Interviewer: The binder covers a surface where a helix meets neighbouring strands and loops on a DUF3168 domain-containing protein from Betaproteobacteria.

The target sequence is: MSLFALVKASPACTALLGANPVRLFEFGTAPELQTLPYATYQELYVRPANVLEGAPSTDHVKYQIDLWSTTATEARALGKAIRRAIDSVGIVTFFQNTFDHEARLYRITLHYHQLERIEP

The starting design, a 93-residue minibinder, is: SLEIIEEVLREEGFSESDTEQVGEMILHNLENKELVPGFTDEEIILEVLGFHFVPDSDGLDTEDEQYEAISQQTGKSPEEIKDIIREIVKRLQ

This is the structural model for those sequences.
């Protein structure tokens, strides 16, 4: 199940990110003047878990997810919702809260690892 | 106002850098509290302190665990932290 599908299926996530559309964008594709809170994701790498012949391919995908909000409280609520949506499927290995003083926005960065089956 | 929040933080021995950053964040979050209905002013301030002093917290901790984590990072007891929060709220009334 993709990261987007996991987030879209989560009521706690859609309560904050919207439901149609869900404000989860691939990095670099978020519209200008985007409604807060919103999230972006970026595939940092894709590594085949099986490089030998004859076996179905399974990829290890590492994501960076960035969450943006007007308040620290809203940012932490969104971070909690995202983590609950993905922790049953993959592994979060990094979590960091940052306040951007110039933009006056709260950012939470996660690194998320998921195994994804490659099927024709 | 900001000066009231910073005065409390300074009185409690926070560094000037923490006083400025945390004070700005507390004011900003309280001014936007309509975005987080159901949170008291005390809860909002607690979230700011956690966000600033425990930046690797994933927010899944209980309230008591949040106080303990902030306590370890600031060197203040959980009760001191609660008293600081209450004093900020009291002075802003």
């Amino acid at each position: 199940m993709s990261l987007f599908a996991l987030v879209k299926a989560s009521p706690a996530c859609t309560a904050l990110l919207g439901a149609n559309p869900v404000r989860l964008f691939e990095f670099g594709t978020a519209p200008e003047l985007q409604t807060l809170p919103y999230a972006t994701y970026q595939e940092l790498y894709v590594r085949p878990a099986n490089v030998l012949e004859g076996a179905p391919s399974t990829d290890h995908v590492k994501y960076q997810i960035d969450l943006w909000s007007t308040t620290a409280t809203e940012a932490r609520a969104l971070g909690k919702a995202i983590r609950r949506a993905i922790d049953s499927v993959g592994i979060v290995t990094f979590f960091q809260n940052t306040f951007d003083h110039e933009a006056r926005l709260y950012r939470i960065t996660l690194h998320y690892h998921q195994l994804e089956r490659i099927e024709p | 106002s900001l000066e009231i929040i910073e005065e409390v933080l300074r009185e409690e021995g926070f560094s000037e850098s923490d006083t400025e950053q945390v004070g700005e964040m507390i004011l900003h979050n309280l001014e936007n509290k309509e975005l987080v209905p159901g949170f008291t002013d005390e809860e909002i301030i607690l979230e700011v302190l956690g966000f600033h002093f425990v930046p690797d917290s994933d927010g899944l901790d209980t309230e008591d665990e949040q106080y303990e984590a902030i306590s370890q990072q600031t060197g203040k007891s959980p009760e001191e932290i609660k008293d600081i929060i209450r004093e900020i709220v009291k002075r802003l009334q």

How do they meet?

Designer: Every structure and outcome here comes from computer prediction, with nothing measured in an assay. The binder's second helix lies across target F99, H101, R104, Y106 and the loop at T70 and T71. Its third helix sets F51 between the target's helix and strands, with binder E47 beside target R76. The following binder loop reaches target K80, R83, F95 and N97.

Interviewer: Characterise the predicted effect of the first round, L35I+G59D, on binding.

Designer: Essentially unaltered. Binder L35, in the second helix, rests against target T70, while loop residue G59 only grazes target R76 and K80. Isoleucine stays hydrophobic and aspartate adds charge, but the variant's placement is too uncertain to say what either touches. The starting design remains the current lead.

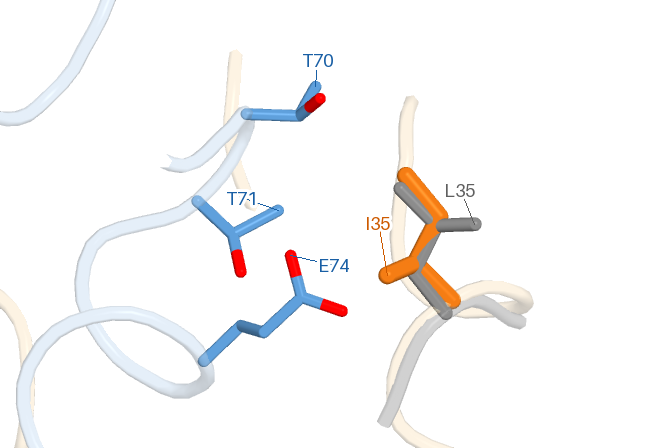
L35I is shown near target T70, T71 and E74, with the old side chain gray, the new one orange and target residues blue, as in all close-ups. Only one of the repeated predictions is pictured each time, with dashes for its possible hydrogen bonds; the discussion ignores those that don't recur across predictions.

Interviewer: Is Q21K+H28Y expected to engage the target more strongly?

Designer: No, about as strongly. Both sit in the binder's second helix. Lysine keeps glutamine's contact with target H101. Where histidine leaned on target T70, tyrosine hydrogen-bonds to its backbone and lies against target R104. Other contacts come and go, so the gains may be offset. Neither change is kept.

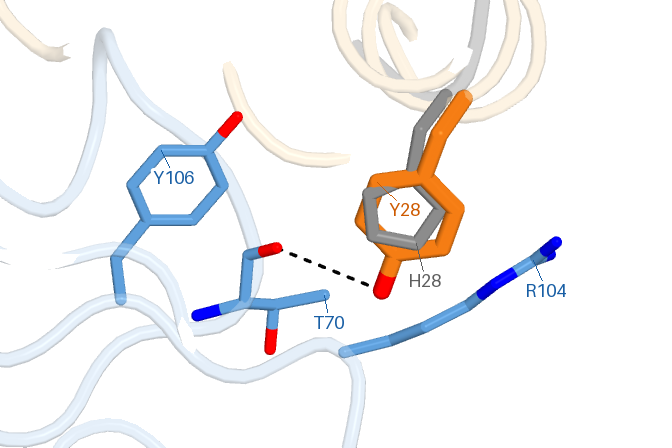
H28Y is shown with target T70, R104 and Y106.

Interviewer: Where does E47R+Q66H land relative to the current lead?

Designer: Below it, by prediction. Binder E47 touches target T73 and forms a salt bridge with R76, which Q66, in the fourth helix, merely brushes. No reliable pose emerges, but arginine would replace an attraction with like charges facing each other, making it the likelier culprit.

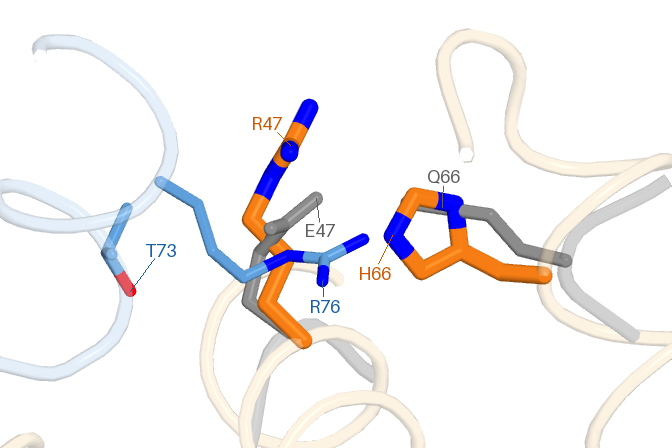
E47R+Q66H is laid onto the earlier design's pose, beside target T73 and R76.

Interviewer: Does N29Y+E47Q leave predicted binding intact?

Designer: No, it impairs it. Binder N29, in the second helix, touches target T71 and hydrogen-bonds to Y106 and the backbone of A72. Tyrosine may be too bulky there, while glutamine at 47 lacks the charge for a salt bridge. The pose is uncertain, and either could be responsible.

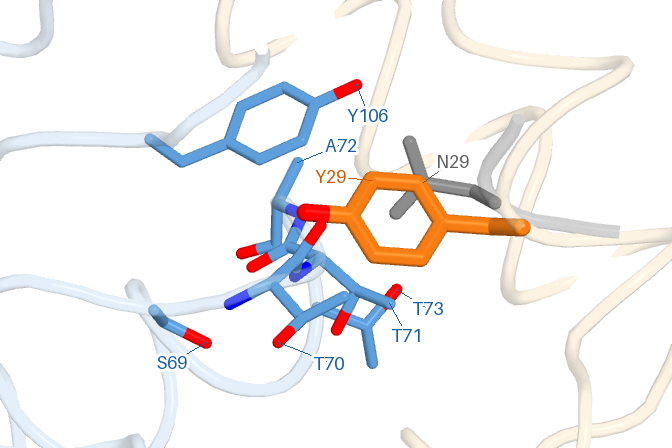
N29Y is laid onto the earlier design's pose, among target S69, T70, T71, A72, T73 and Y106.

Interviewer: Up, down or flat: how does Q21N+E47R affect predicted binding?

Designer: Down, with no dependable placement. Asparagine shortens the side chain that touched target H101, and arginine again puts positive charge by target R76. Seeing E47R fall with a different companion strengthens the suspicion against it.

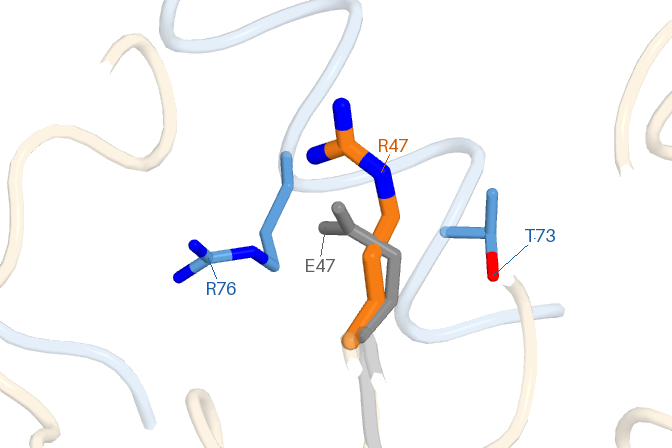
E47R is laid onto the earlier design's pose, next to target T73 and R76.

Interviewer: Verdict on F51E+L60Y?

Designer: Predicted to be detrimental. Binder F51 fills a pocket lined by target A72, R76, N97, T98, F99, Y106 and I108, while loop residue L60 rests on target K80. The new contacts are unresolved, but trading a sheltered aromatic ring for a charge is usually costly. The tyrosine's share is unknown.

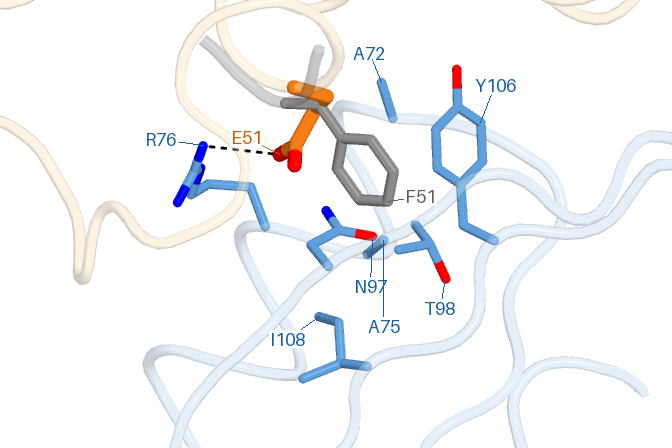
F51E is shown among target A72, A75, R76, N97, T98, Y106 and I108.

Interviewer: What is the computed effect of Q21Y+V48N?

Designer: Unfavourable: binding suffers. Tyrosine adds bulk beside target H101. Binder V48, in the third helix, hardly reaches target A72, so asparagine might instead disturb the binder's own helix or core. Without a trustworthy pose, the contacts don't explain this one.

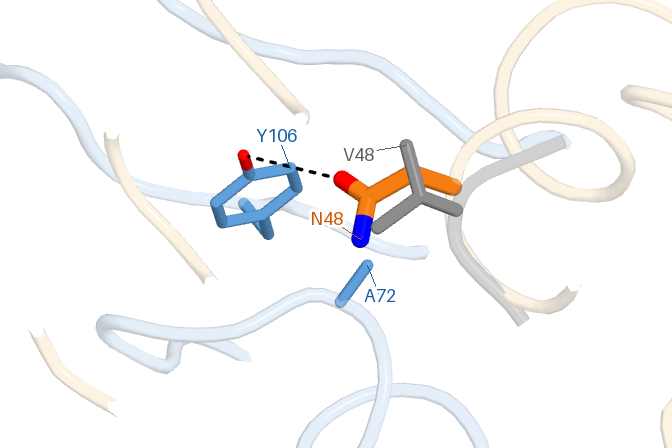
V48N is shown near target A72 and Y106.

Interviewer: Should E47N+F51Q engage the target more strongly?

Designer: No, less strongly in the prediction, and its placement is doubtful. Asparagine removes the charge that paired with target R76, and glutamine puts a polar amide where the ring filled the pocket. Both plausibly hurt, but they can't be separated.

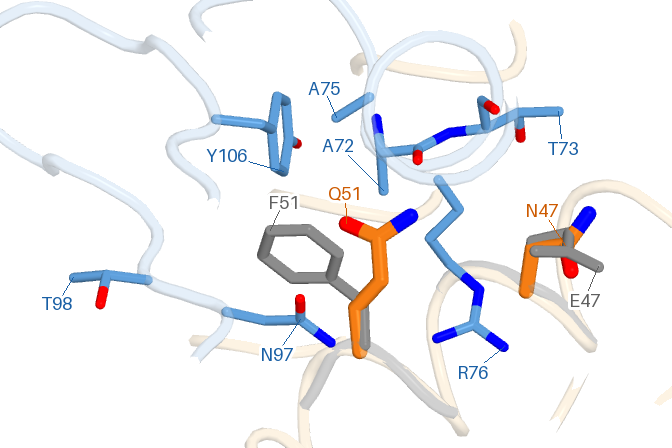
F51Q+E47N is laid onto the earlier design's pose, with target A72, T73, A75, R76, N97, T98 and Y106.

Interviewer: Where is E24V+F51Y predicted to land against the current lead?

Designer: On par. Binder E24, in the second helix, loses its salt bridge to target R104, and valine leans on F99 instead. Tyrosine at 51 keeps most pocket contacts and adds hydrogen bonds to the backbones of target T98 and R107. The pocket seems to accept another aromatic ring, though one change could mask the other. Neither is kept.

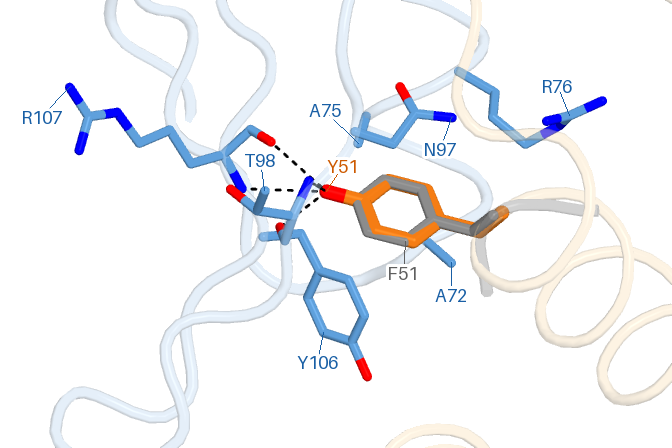
F51Y is shown among target A72, A75, R76, N97, T98, Y106 and R107.

Interviewer: Does E47R+S57G leave modelled binding intact?

Designer: No, it weakens it, and the pose is unsettled. Binder loop residue S57 only skims target R76, F95 and N97, though glycine could loosen that loop. Charge reversal beside R76 is again the simpler explanation.

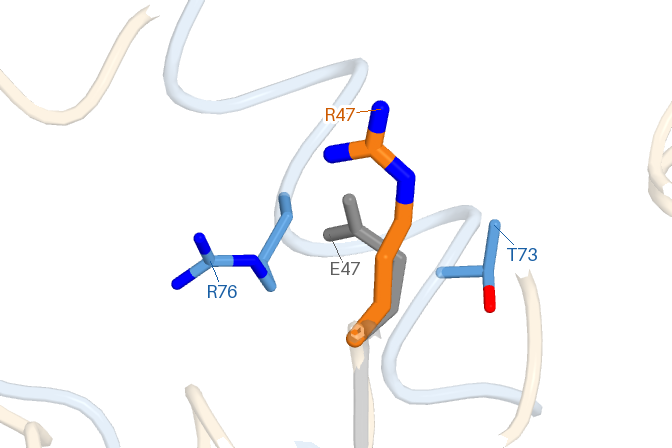
E47R is laid onto the earlier design's pose, alongside target T73 and R76.

Interviewer: Up, down or flat for N29S+F51L?

Designer: Down, in the prediction. Serine may be too short for asparagine's hydrogen bonds to target A72 and Y106. Leucine is hydrophobic but lacks the broad, flat ring that filled the pocket. Both are inferences, since the variant can't be placed with confidence.

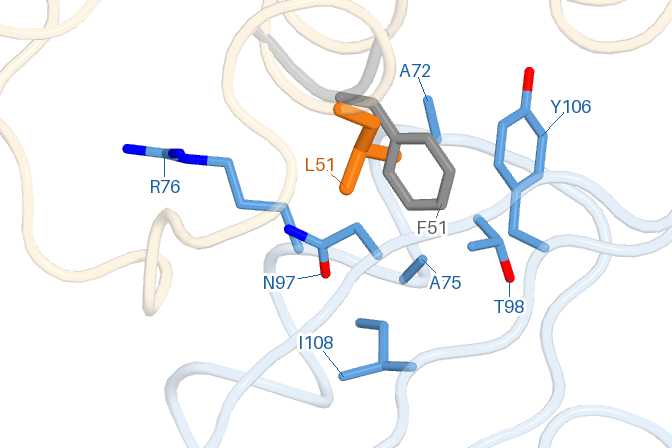
F51L is shown among target A72, A75, R76, N97, T98, Y106 and I108.

Interviewer: And the verdict on N29R+P55V?

Designer: Detrimental, as computed, with no clear pose. Arginine is much longer than the asparagine tucked beside target T71 and A72. Binder P55 hydrogen-bonds through its backbone to target N97, and valine would remove proline's constraint on that loop. The starting design still leads.

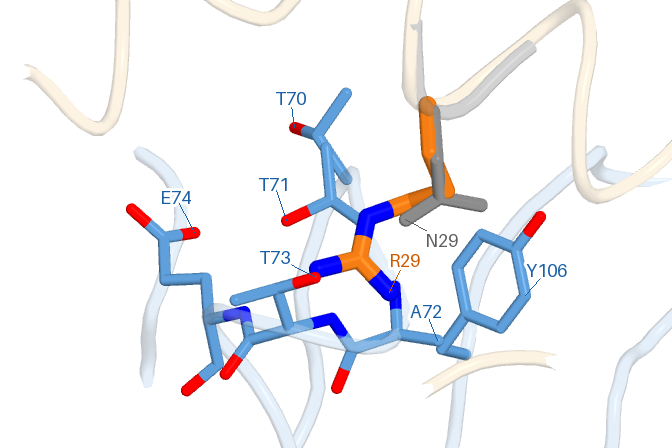
N29R is laid onto the earlier design's pose, among target T70, T71, A72, T73, E74 and Y106.

Interviewer: Characterise the predicted effect of G50L+S57D.

Designer: Strongly favourable: binding improves greatly. Binder G50, in the third helix, and S57 scarcely reached target R76. Now leucine lies against that arginine and aspartate forms a salt bridge with it. This probably suits both its hydrocarbon stem and its charged tip, and leucine also favours a helix more than glycine does.

Elsewhere, binder E24 gains contacts with target F99 and H101, while P55's backbone-to-backbone bond with target N97 and D58's salt bridge with target R83 disappear. The pair shares the credit, and both changes enter the current lead.

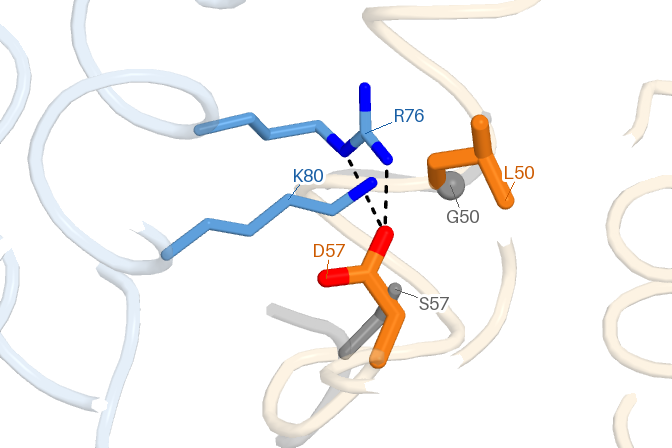
S57D+G50L is shown with the old binder laid onto the new pose, beside target R76 and K80.

Interviewer: Will E47T+L50D engage the target more strongly than this new lead?

Designer: No, far less strongly, the prediction says. Threonine touches target A72 and T73 but loses R76. Aspartate at 50 forms its own salt bridge with R76, in place of leucine's nonpolar contact. Apparently, relocating the acid doesn't make up for losing the glutamate and leucine together.

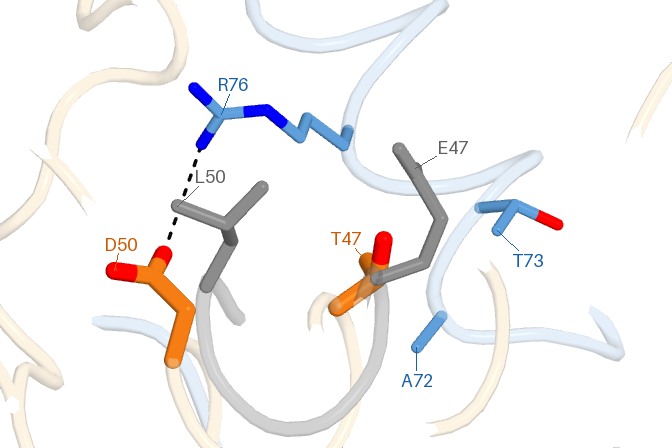
E47T+L50D is shown with target A72, T73 and R76.

Interviewer: Where does F39H+D57S land?

Designer: Below the current lead in predicted binding. Histidine keeps binder loop residue F39's contact with target T73, but serine gives up the salt bridge and hardly meets R76. That suggests D57 matters even with L50 present, although F39H may contribute.

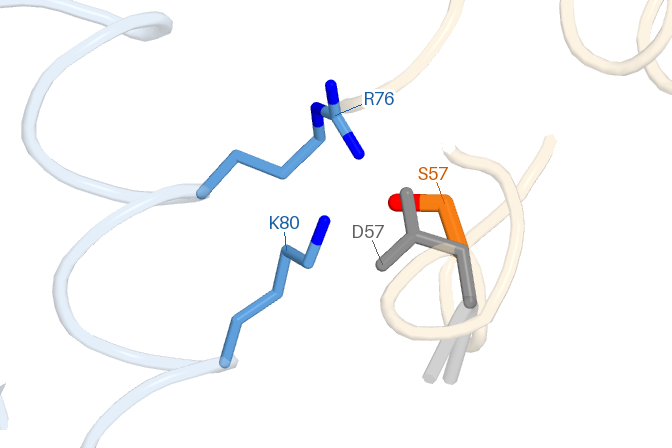
D57S is shown near target R76 and K80.

Interviewer: Does L50I+D57A leave predicted binding intact?

Designer: No, it impairs it severely, and the pose becomes unreliable. Alanine cannot form the salt bridge with target R76. Isoleucine branches closer to the backbone than leucine, so it may fit the helix or the arginine less well. Their separate costs are unknown.

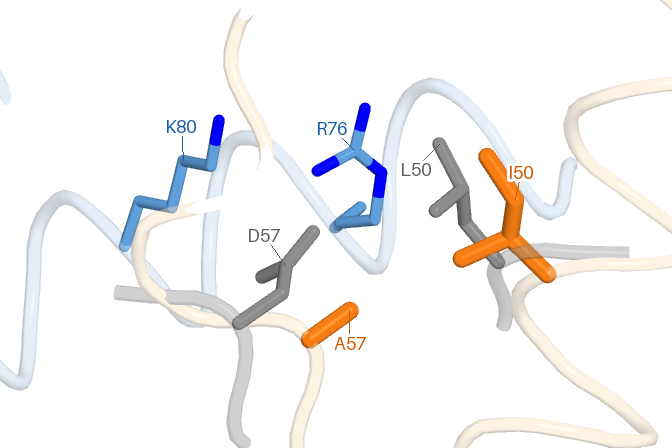
D57A+L50I is shown near target R76 and K80.

Interviewer: Up, down or flat: how does N29D+G38D affect predicted binding?

Designer: Up. Aspartate at 29 is close to asparagine in shape. It keeps the contact with target T71 and the hydrogen bonds to A72 and Y106, and now also lies against Y106. Binder H28 trades its contacts with Y106 for a hydrogen bond to target T70's backbone.

Loop position 38 has no lasting target contact as glycine or aspartate. N29D is thus the more direct explanation, but G38D could act through loop shape or overall charge. Both are carried forward.

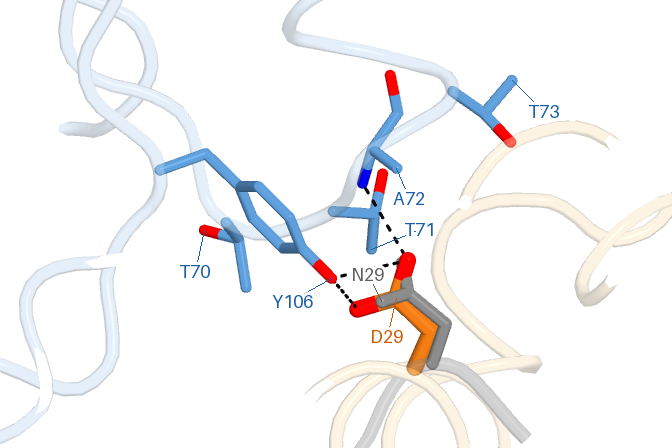
N29D is shown with target T70, T71, A72, T73 and Y106.

Interviewer: Which design is best overall?

Designer: This last one, carrying N29D+G38D+G50L+S57D. It is predicted to bind far better than the start, with a confidently modelled interface.

Its sequence is: SLEIIEEVLREEGFSESDTEQVGEMILHDLENKELVPDFTDEEIILEVLLFHFVPDDDGLDTEDEQYEAISQQTGKSPEEIKDIIREIVKRLQ

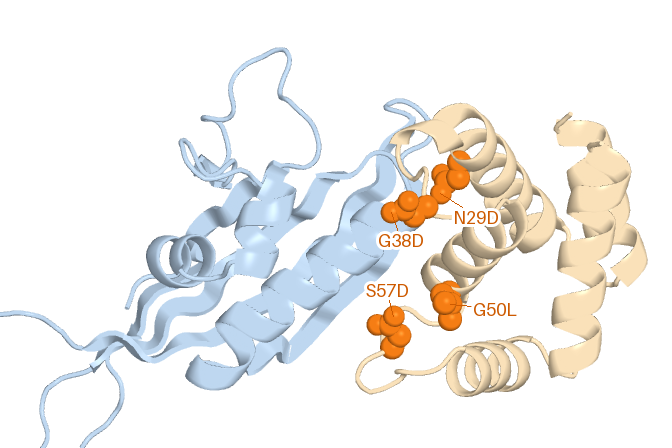
The whole final complex is shown with the target pale blue, the binder pale orange and side chains that differ from the start as orange spheres.

Interviewer: What does this target want from a binder?

Designer: The predictions favour surrounding target R76 with acids at binder 47 and 57 and leucine at 50. In the final model, D57 also pairs with target K80, and D56 with target R83. They favour an aromatic ring at binder 51, phenylalanine or possibly tyrosine, in the pocket by target A72, Y106 and I108. At binder 29, they favour aspartate or asparagine, sized to hydrogen-bond with target A72 and Y106. Binder E24, M25, H28 and E31 cover the patch around target F99 and R104, where substitutions at 24 and 28 appear tolerated.

Avoid removing or reversing the charge at 47, dropping the acid at 57, replacing leucine at 50, putting a nonaromatic residue at 51, or making 29 bulkier or shorter. Because every change came paired with another, these remain inferences about what the predictions favour.